Nanobody variants against a predicted CoA-binding protein from Clostridiaceae

Target sequence: MEAKDFLKYKNWVVAGDVLNEMKYAGRIYQKLNRRGYHVAGLHPKEENPSVFKSFQDLEGEDVKYEVLNLVINPTRGLEIVQDAEAYGIKMVLAQPGARSYEIQDFCVKHGMEYVEGCTLVELSY

Starting nanobody, numbered sequentially along the chain: QLQLVESGGGLVQAGGSMRLSCAASRNVKEYEIGWHRQAPGKQRELVAKIIDEFIKYADSVKGRFTISRDNTKNTVYLQMNSLKVEDTAVYYCAAFDFIDSDTYWGQGTQVTVSS

This is the structural model for those sequences.
């Protein structure tokens, strides 16, 4: 699959600083919301209750999330992907700077689709 | 801290060619890399940028300039053909960090096109 193929799925988790509109993660979060996607923000250190700290916190939601968009450093990204696997995420889209061989290898070993892409660029088409 | 070093500038006659290099201190593929230029008395403008398979050029350089990336050397190139006196400027390499949303700039390299 390519990055544009993930846009067919409507239930997304954006891992990163999603409430900061000056950050790329915040721009992705806002644009996905404006385009009618069901988007949850996820950041392990976020204090605002509108952002989830983990996939465990997402299990109480009415929506089954399908796509994880990584917009966070790869060390934290790997931990998040491991939790995403346990939750049942099958599609991981990694932004530039959020990518690593370790994340890719984990995804392949656990039957998760790992794609390197640019979410805002794909949303511009 | 990402560091960028431009090289390859100098004096060239109109109609000539020149290649600029931007050497990055790490993983150039993980950044959006752009060439910008600033002529005397003008604002800095985008010339070309590259991220993954996506490339964009300013209209003024389309068909004459080509941006490319060598991930093994952590280097981005700007091939400039059919140079015009109007291309005279300081050329800057810039890298956009998608995680921190910061832009890192090189020191610039002078390109002078003589008639």
């Amino acid at each position: 699959m390519e990055a544009k193929d993930f846009l067919k799925y409507k239930n997304w988790v954006v891992a990163g600083d999603v409430l900061n509109e000056m950050k790329y993660a915040g721009r992705i979060y806002q644009k996905l919301n404006r385009r009618g996607y069901h988007v949850a923000g996820l950041h392990p250190k976020e204090e605002n209750p509108s952002v989830f700290k983990s996939f465990q916190d997402l299990e109480g939601e009415d929506v089954k999330y399908e796509v994880l968009n990584l917009v966070i450093n790869p060390t934290r990204g790997l931990e998040i992907v491991q939790d995403a696997e346990a939750y049942g995420i099958k599609m991981v889209l990694a932004q530039p700077g959020a990518r690593s061989y370790e994340i890719q290898d984990f995804c392949v070993k656990h039957g998760m689709e790992y794609v390197e892409g640019c979410t805002l660029v794909e949303l511009s088409y | 801290q990402l560091q960028l070093v431009e090289s390859g500038g100098g004096l060239v006659q109109a109609g000539g060619s020149m290649r600029l290099s931007c050497a990055a201190s790490r993983n150039v593929k993980e950044y959006e890399i752009g060439w910008h230029r600033q002529a005397p008395g003008k604002q800095r403008e985008l010339v070309a940028k590259i991220i993954d398979e996506f490339i964009k050029y300013a209209d003024s350089v389309k068909g004459r300039f080509t941006i490319s990336r060598d991930n093994t050397k952590n280097t981005v190139y700007l091939q400039m053909n059919s140079l015009k006196v109007e291309d005279t400027a300081v050329y800057y390499c810039a890298a956009f960090d998608f995680i921190d949303s910061d832009t890192y700039w090189g020191q610039g390299t002078q390109v002078t096109v003589s008639s």

All structures and binding outcomes here are a computer model's predictions, not measurements.

Trial 1. Binder K29, in CDR1, only grazes target R99. Binder S101, in CDR3, rests against target K23 and hydrogen bonds to the backbone of target Y24. What does K29D+S101W do to the starting design? Prediction: It ranks far worse, and the start remains the running best. The model cannot place this variant on the target with confidence. Tryptophan may be too bulky for a spot where serine reaches the target's backbone, but the charge reversal at binder position 29 could also contribute.

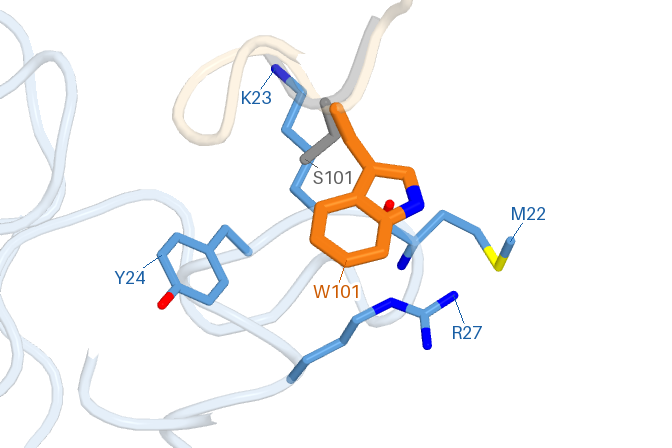
S101W beside target M22, K23, Y24 and R27, with the old side chain gray, the new one orange and the target's residues blue. Dashes in these pictures mark polar contacts in a single prediction; the text counts only contacts that most of the models share.

Trial 2. Binder I99, in CDR3, nestles among the target's loop residues V71, I72, G97 and A98. How does I99Q fare? Prediction: This mutation is expected to hurt greatly and is not kept. No reliable binding arrangement emerges. Glutamine replaces a branched hydrocarbon with a polar amide, which would probably have to shed water in this largely nonpolar patch without gaining good hydrogen bonds in return.

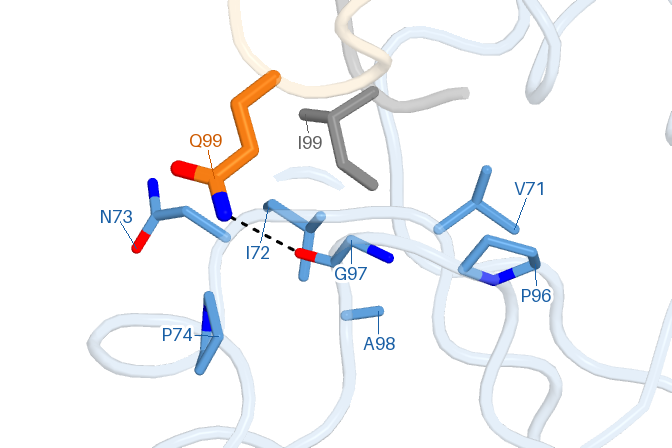
I99Q among target V71, I72, G97 and A98.

Trial 3. Binder F54, in CDR2, lies against V121 on a target helix, while binder D100, in CDR3, brushes target K23. Where does F54Y+D100E rank? Prediction: It ranks better and becomes the running best. Y54 keeps the contact with target V121, adds one with C118 and hydrogen bonds to E122. Binder E100 makes a backbone hydrogen bond with target K23, and binder I51 now reaches target C118. Tyrosine plausibly suits this spot by preserving the ring while offering a hydroxyl to a nearby carboxylate, although the gain cannot be assigned to either mutation alone.

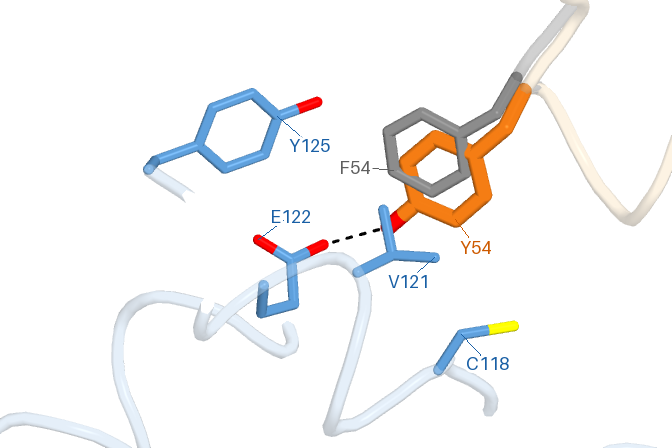
F54Y beside target C118, V121, E122 and Y125.

Trial 4. Binder E30, in CDR1, hydrogen bonds to the backbone of target G97 and leans on target R99. Binder Y54 meets target C118, V121 and E122. What follows from E30Y+Y54M? Prediction: The pair is expected to hurt badly, so the running best stands. The model finds no convincing fit. Losing an acid beside the target's arginine could be responsible, as could losing the ring and hydroxyl at binder position 54.

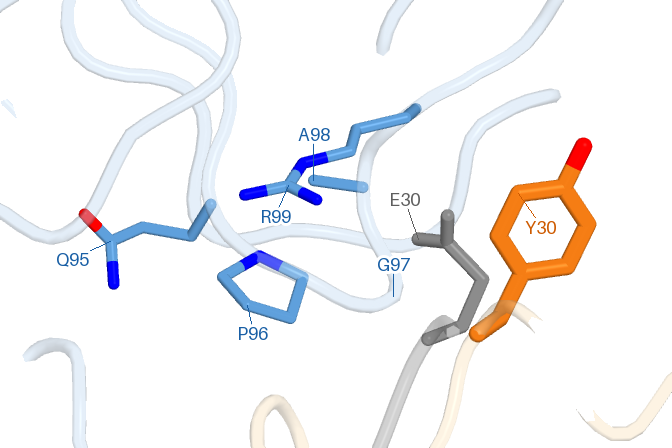
E30Y next to target P96, G97, A98 and R99.

Trial 5. Binder E30 contacts target G97 and R99, whereas I33, also in CDR1, has no lasting contact with the target. How does E30D+I33V, which shortens both side chains, compare? Prediction: It ranks about the same, and neither mutation is carried forward. D30 sits against target P96 and G97 and forms a salt bridge with R99, but the backbone hydrogen bond is gone. The shorter acid seems to exchange one set of interactions for another of similar value.

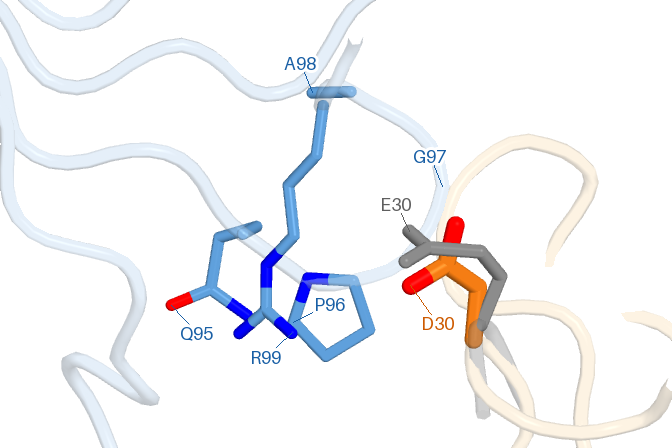
E30D alongside target P96, G97 and R99.

Trial 6. In CDR3, binder F96 rests on Y24 of a target helix, and binder S101 meets target K23 and the backbone of that same Y24. What is the effect of F96L+S101Y? Prediction: The variant ranks worse and is set aside. L96 still touches target Y24, while Y101 spreads over target M22, K23 and R27 and hydrogen bonds to R27. However, the bond to the Y24 backbone disappears, binder I99 loses target A98, and binder E100 loses its backbone hydrogen bond with target K23. The mutations may shift CDR3 enough that the new contacts fail to repay the lost ones.

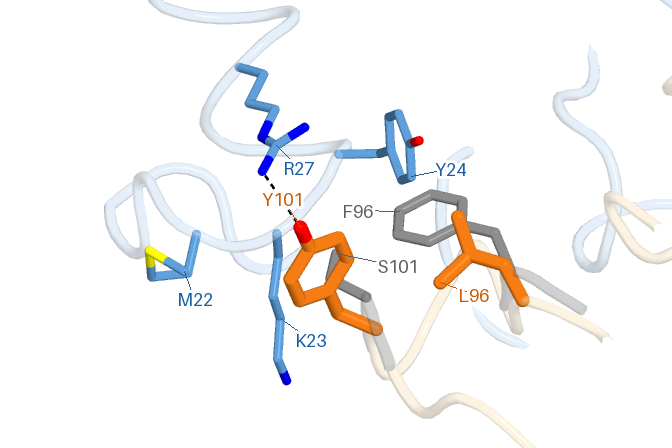
F96L+S101Y with target M22, K23, Y24 and R27.

Trial 7. With binder E30 engaging target G97 and R99, and binder F96 lying on target Y24, what does E30D+F96Y do? Prediction: It is expected to make little difference, and the running best is unchanged. D30 here contacts only target G97, and Y96 stays against target Y24. Keeping an acid at one position and an aromatic ring at the other appears sufficient, and the added hydroxyl brings no evident benefit.

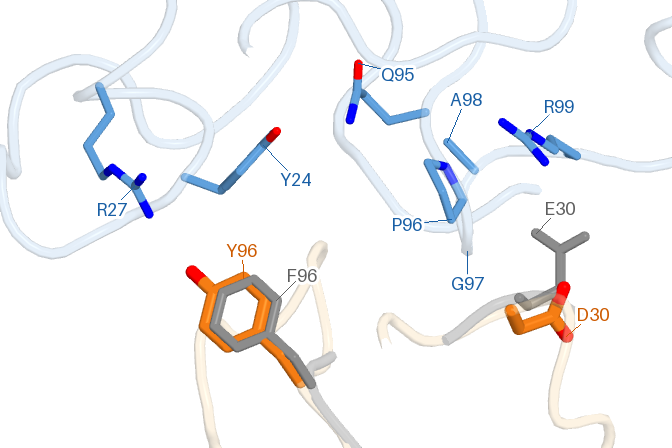
E30D+F96Y near target Y24, R27, G97 and R99.

Trial 8. Binder E30 sits by target G97 and R99, and binder I99 fits against target V71, I72, G97 and A98. How does E30R+I99L rank? Prediction: It ranks far worse and is dropped. The modelled complex is too uncertain to show contacts. Arginine would bring a positive charge toward target R99, making repulsion a likely cost. Leucine is as nonpolar as isoleucine but branches at a different carbon, so a poorer fit is also possible.

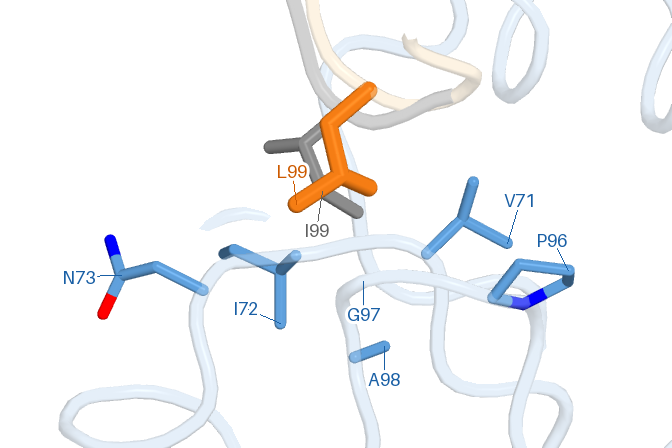
I99L amid target V71, I72, G97 and A98.

Trial 9. Binder D52, in CDR2, forms a salt bridge with target R99, and binder F96 touches target Y24. What happens with D52Y+F96W? Prediction: These mutations are expected to hurt severely, and neither is retained. The nanobody has no dependable placement on the target. Tyrosine cannot replace the charge pairing of aspartate, and both new side chains are larger, so a lost salt bridge, crowding or both could explain the result.

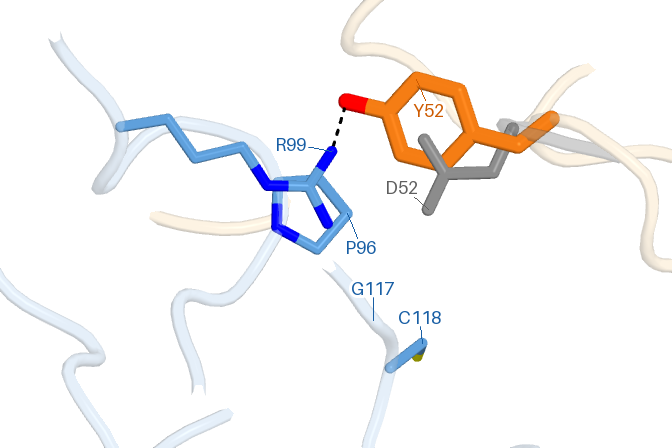
D52Y near target P96, R99, G117 and C118.

Trial 10. Neither binder E32, in CDR1, nor binder D97, in CDR3, touches the target consistently. What does E32L+D97E do? Prediction: The pair is expected to help, and both mutations join the running best. Neither new residue makes a steady target contact. Binder E30 no longer lies closely against target R99 and binder E100 gives up its backbone hydrogen bond with target K23, though each pair is linked by a salt bridge. The contacts do not explain the gain, which might come from an indirect effect on loop shape.

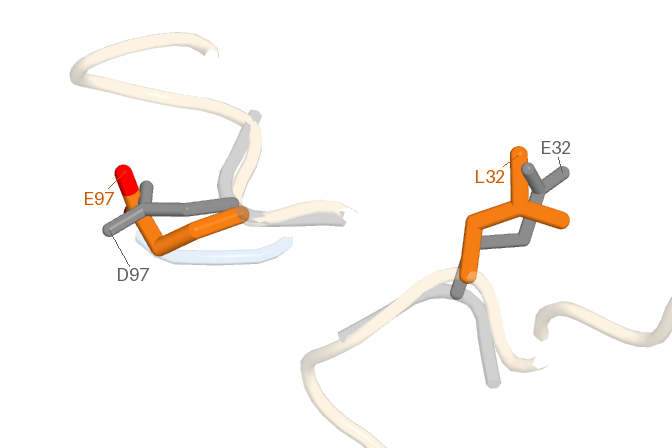
E32L+D97E on the binder, with no target residue close enough to be drawn.

Trial 11. Binder E30 now pairs with target R99 while hydrogen bonding to the backbone of target G97. Binder F98, in CDR3, presses against target Y24 and P96. Where does E30R+F98I land? Prediction: It ranks far worse than the running best, which stays in place. No trustworthy complex is obtained. Arginine would turn an attractive charge pair into a repulsive one, and isoleucine may lack the reach to span target Y24 and P96. Either mutation could account for the drop.

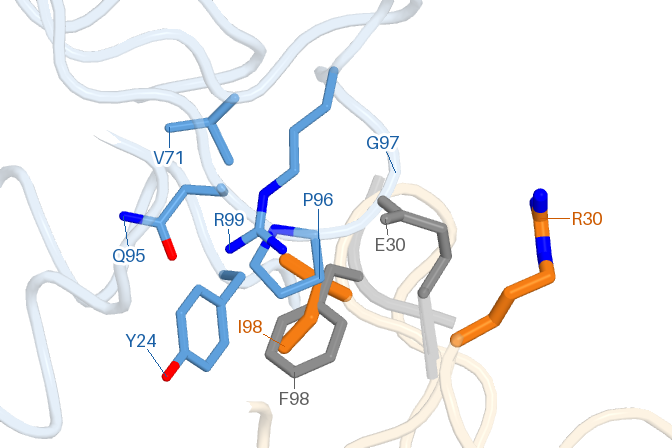
E30R+F98I with target Y24, P96, G97 and R99.

Trial 12. In the running best, binder Y54 rests on target V121, and binder I99 still meets target V71, I72, G97 and A98. How does Y54V+I99Y fare? Prediction: It is expected to hurt a great deal and is not adopted. The model does not settle on a bound arrangement. Valine may be too short to reach the target helix, while tyrosine may overfill the space that isoleucine occupies.

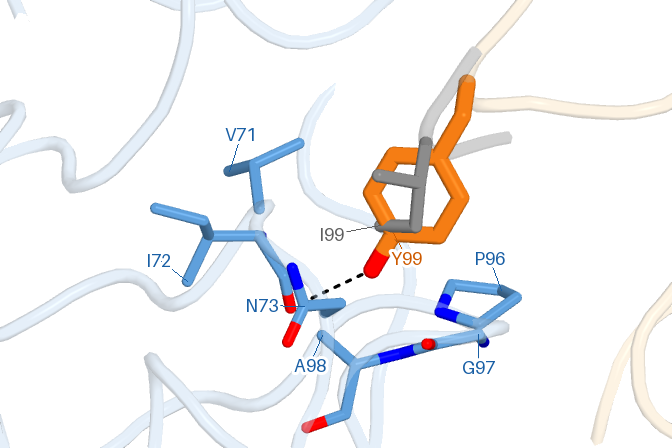
I99Y beside target V71, I72, G97 and A98.

Trial 13. Binder I51, in CDR2, contacts target P96 and C118, and binder I99 covers target V71, I72, G97 and A98. What comes of I51Q+I99S? Prediction: The variant ranks far worse, leaving the running best as it is. Its position on the target is uncertain. Both mutations put polar groups where hydrocarbon met the target, and serine also removes much of the side chain's volume, so lost hydrophobic packing is the likely cause.

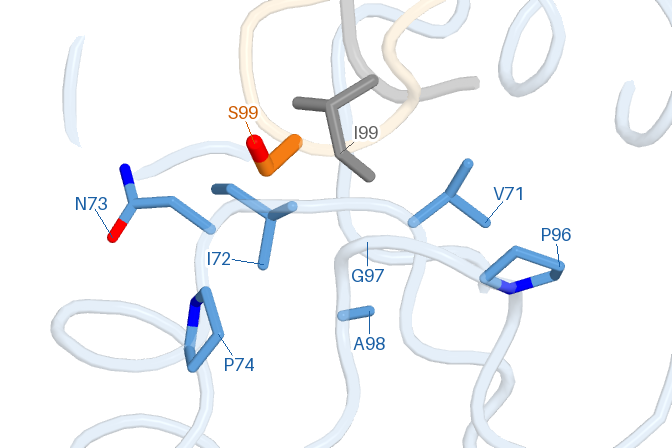
I99S among target V71, I72, G97 and A98.

Trial 14. Binder F96 now only skims target Y24, while binder F98 lies against target Y24 and P96. What is the effect of F96L+F98W? Prediction: It is expected to hurt and is not carried forward. L96 contacts target Y24, and W98 keeps both partners of the old ring. Binder D52 gains contact with target C118, but binder I99 loses target A98, and the hydrogen bond from binder S101 moves from the backbone of target Y24 to that of M22. This suggests a displaced CDR3. Trial 6 shares F96L and both of those losses, so tryptophan need not be the cause.

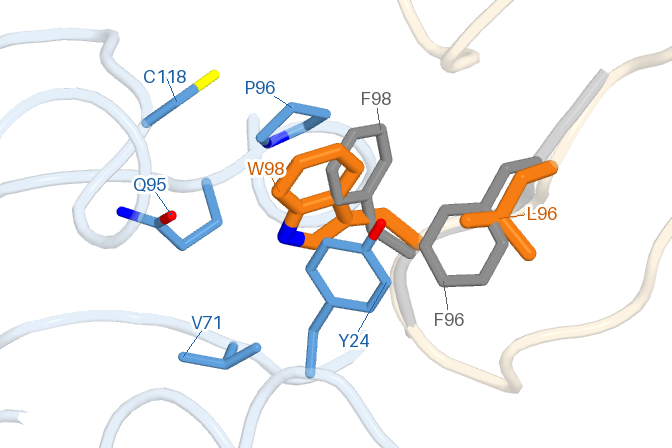
F96L+F98W near target Y24, V71, P96 and C118.

Trial 15. Binder F98 spans target Y24 and P96, and its neighbour I99 touches target V71, I72, G97 and A98. How does F98L+I99L compare? Prediction: It ranks far worse, and the running best holds. The model offers no credible bound structure. Both positions remain hydrophobic, which suggests that side-chain shape matters at one or both of them and that nonpolar character alone is not enough.

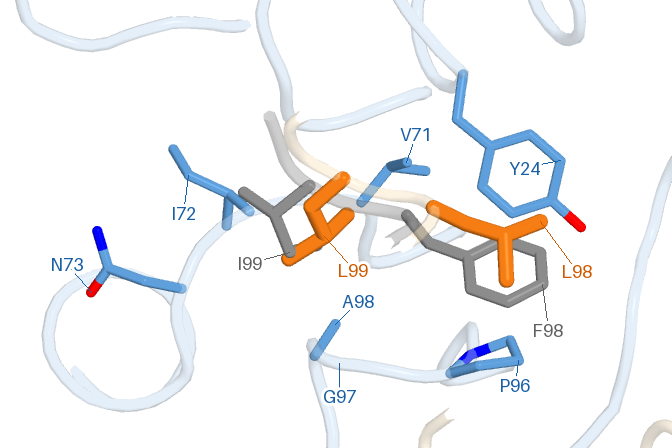
F98L+I99L with target Y24, V71, I72, P96, G97 and A98.

Trial 16. Binder Y54 leans on target V121. What does Y54Q do by itself? Prediction: The mutation ranks worse, so tyrosine stays. Q54 still reaches target V121, but a flexible polar side chain probably covers valine's methyl groups less effectively than a broad aromatic ring. A contact can persist while contributing less to predicted binding.

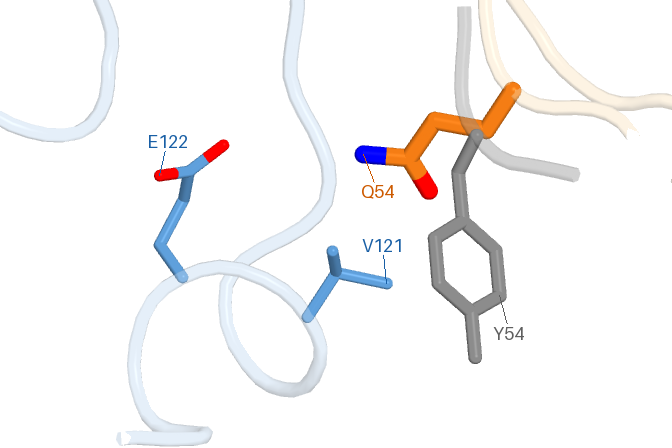
Y54Q next to target V121 and E122.

Trial 17. Binder E100 forms a salt bridge with target K23. Binder S101 touches the same lysine and hydrogen bonds to the backbone of target Y24. Where does E100D+S101D rank? Prediction: It ranks far worse, and both mutations are discarded. D101 preserves the contacts that serine made, but D100 loses the salt bridge and hardly reaches target K23. The shorter acid may be one cost. Another may be stripping water from a charged D101 within an already acidic stretch of CDR3, and this trial cannot separate the two.

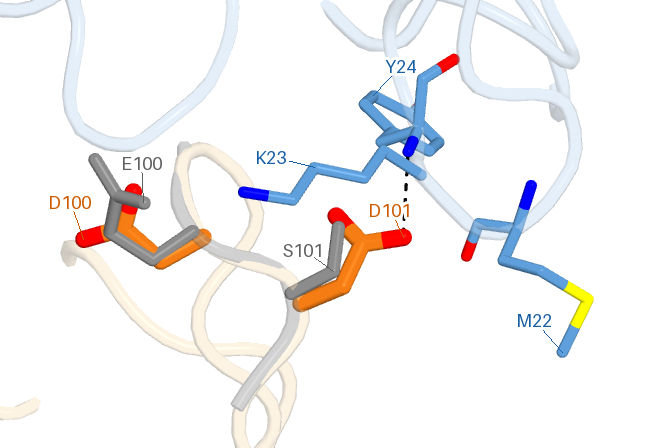
E100D+S101D beside target M22, K23 and Y24.

Trial 18. Binder D102, in CDR3, makes no persistent contact with the target. What follows from D102E? Prediction: This mutation is expected to help, and the variant becomes the running best. E102 has no steady partner on the target either, so direct contacts leave the gain unexplained. The extra methylene might place the charge more comfortably among the loop's other acids, but that is conjecture.

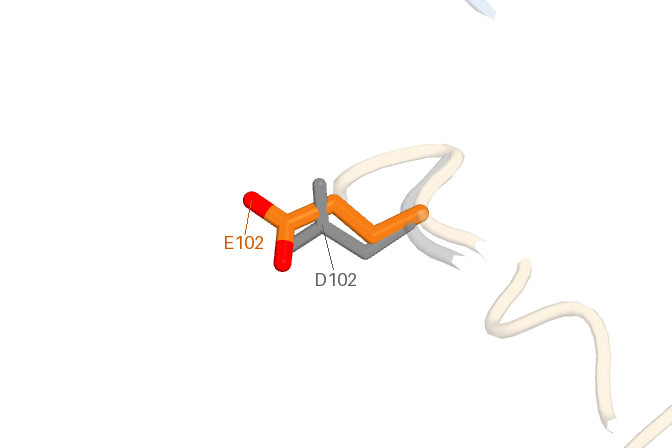
D102E on the binder, with no target residue near enough to be drawn.

Trial 19. Binder I99 remains against target V71, I72, G97 and A98. How does I99M fare? Prediction: It ranks far worse, and isoleucine is retained. M99 touches target V71, I72 and G97 but misses A98, and binder S101 no longer rests on target K23. Binder Y54 gains packing and a hydrogen bond with target E122, and binder F98 reaches target C118, yet these additions do not compensate. Since methionine is also nonpolar, the likely advantage of isoleucine is its compact, branched shape.

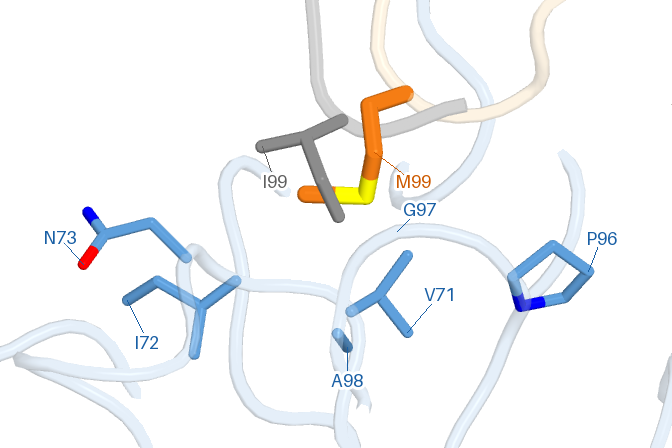
I99M amid target V71, I72, G97 and A98.

The best design overall carries E32L+F54Y+D97E+D100E+D102E. It ranks far better than the start, and its interface is predicted with moderate confidence.

Final sequence: QLQLVESGGGLVQAGGSMRLSCAASRNVKEYLIGWHRQAPGKQRELVAKIIDEYIKYADSVKGRFTISRDNTKNTVYLQMNSLKVEDTAVYYCAAFEFIESETYWGQGTQVTVSS

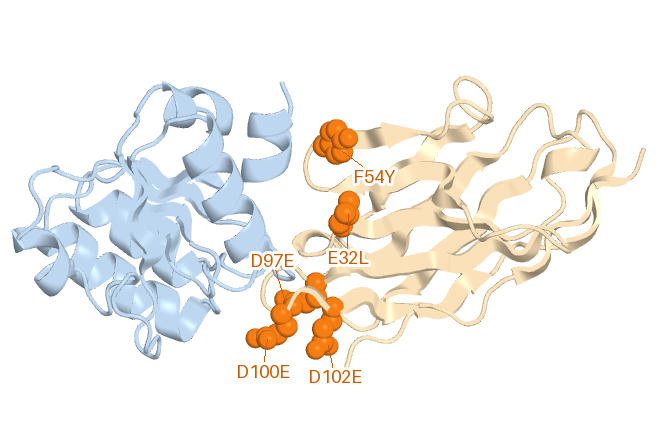
The whole final complex, with the target pale blue, the binder pale orange and the side chains that differ from the start as orange spheres.

Against this target, the predictions favor a closely fitted hydrophobic centre in CDR3. The clearest preference is for isoleucine at binder position 99, against target V71, I72, G97 and A98. Glutamine and methionine each rank far worse alone, as does every pair that puts leucine, tyrosine or serine there. Binder F98 spans target Y24 and P96, and phenylalanine or tyrosine at binder position 96 appears to suit target Y24. In CDR2, the predictions favor an aromatic ring at position 54 against target V121, with tyrosine in the best design, and probably a nonpolar I51 against target P96.

Around that centre, the favored design sets acids opposite the target's positive charges: binder E30 and D52 face target R99, and binder E100 faces target K23. Aspartate seems tolerated at binder position 30, while a small, neutral S101 reaches the backbone of target Y24. These preferences come from paired mutations and are less certain. Binder positions without steady contacts also matter, since D102E and the pair E32L+D97E are expected to help.

The predictions argue against reshaping binder I99 or F98, putting polar side chains in place of the hydrophobic contacts, removing or reversing the charges facing target R99, and adding bulk or negative charge at binder position 101. Extra contacts are no assurance of better predicted binding when they come at the expense of the CDR3 fit.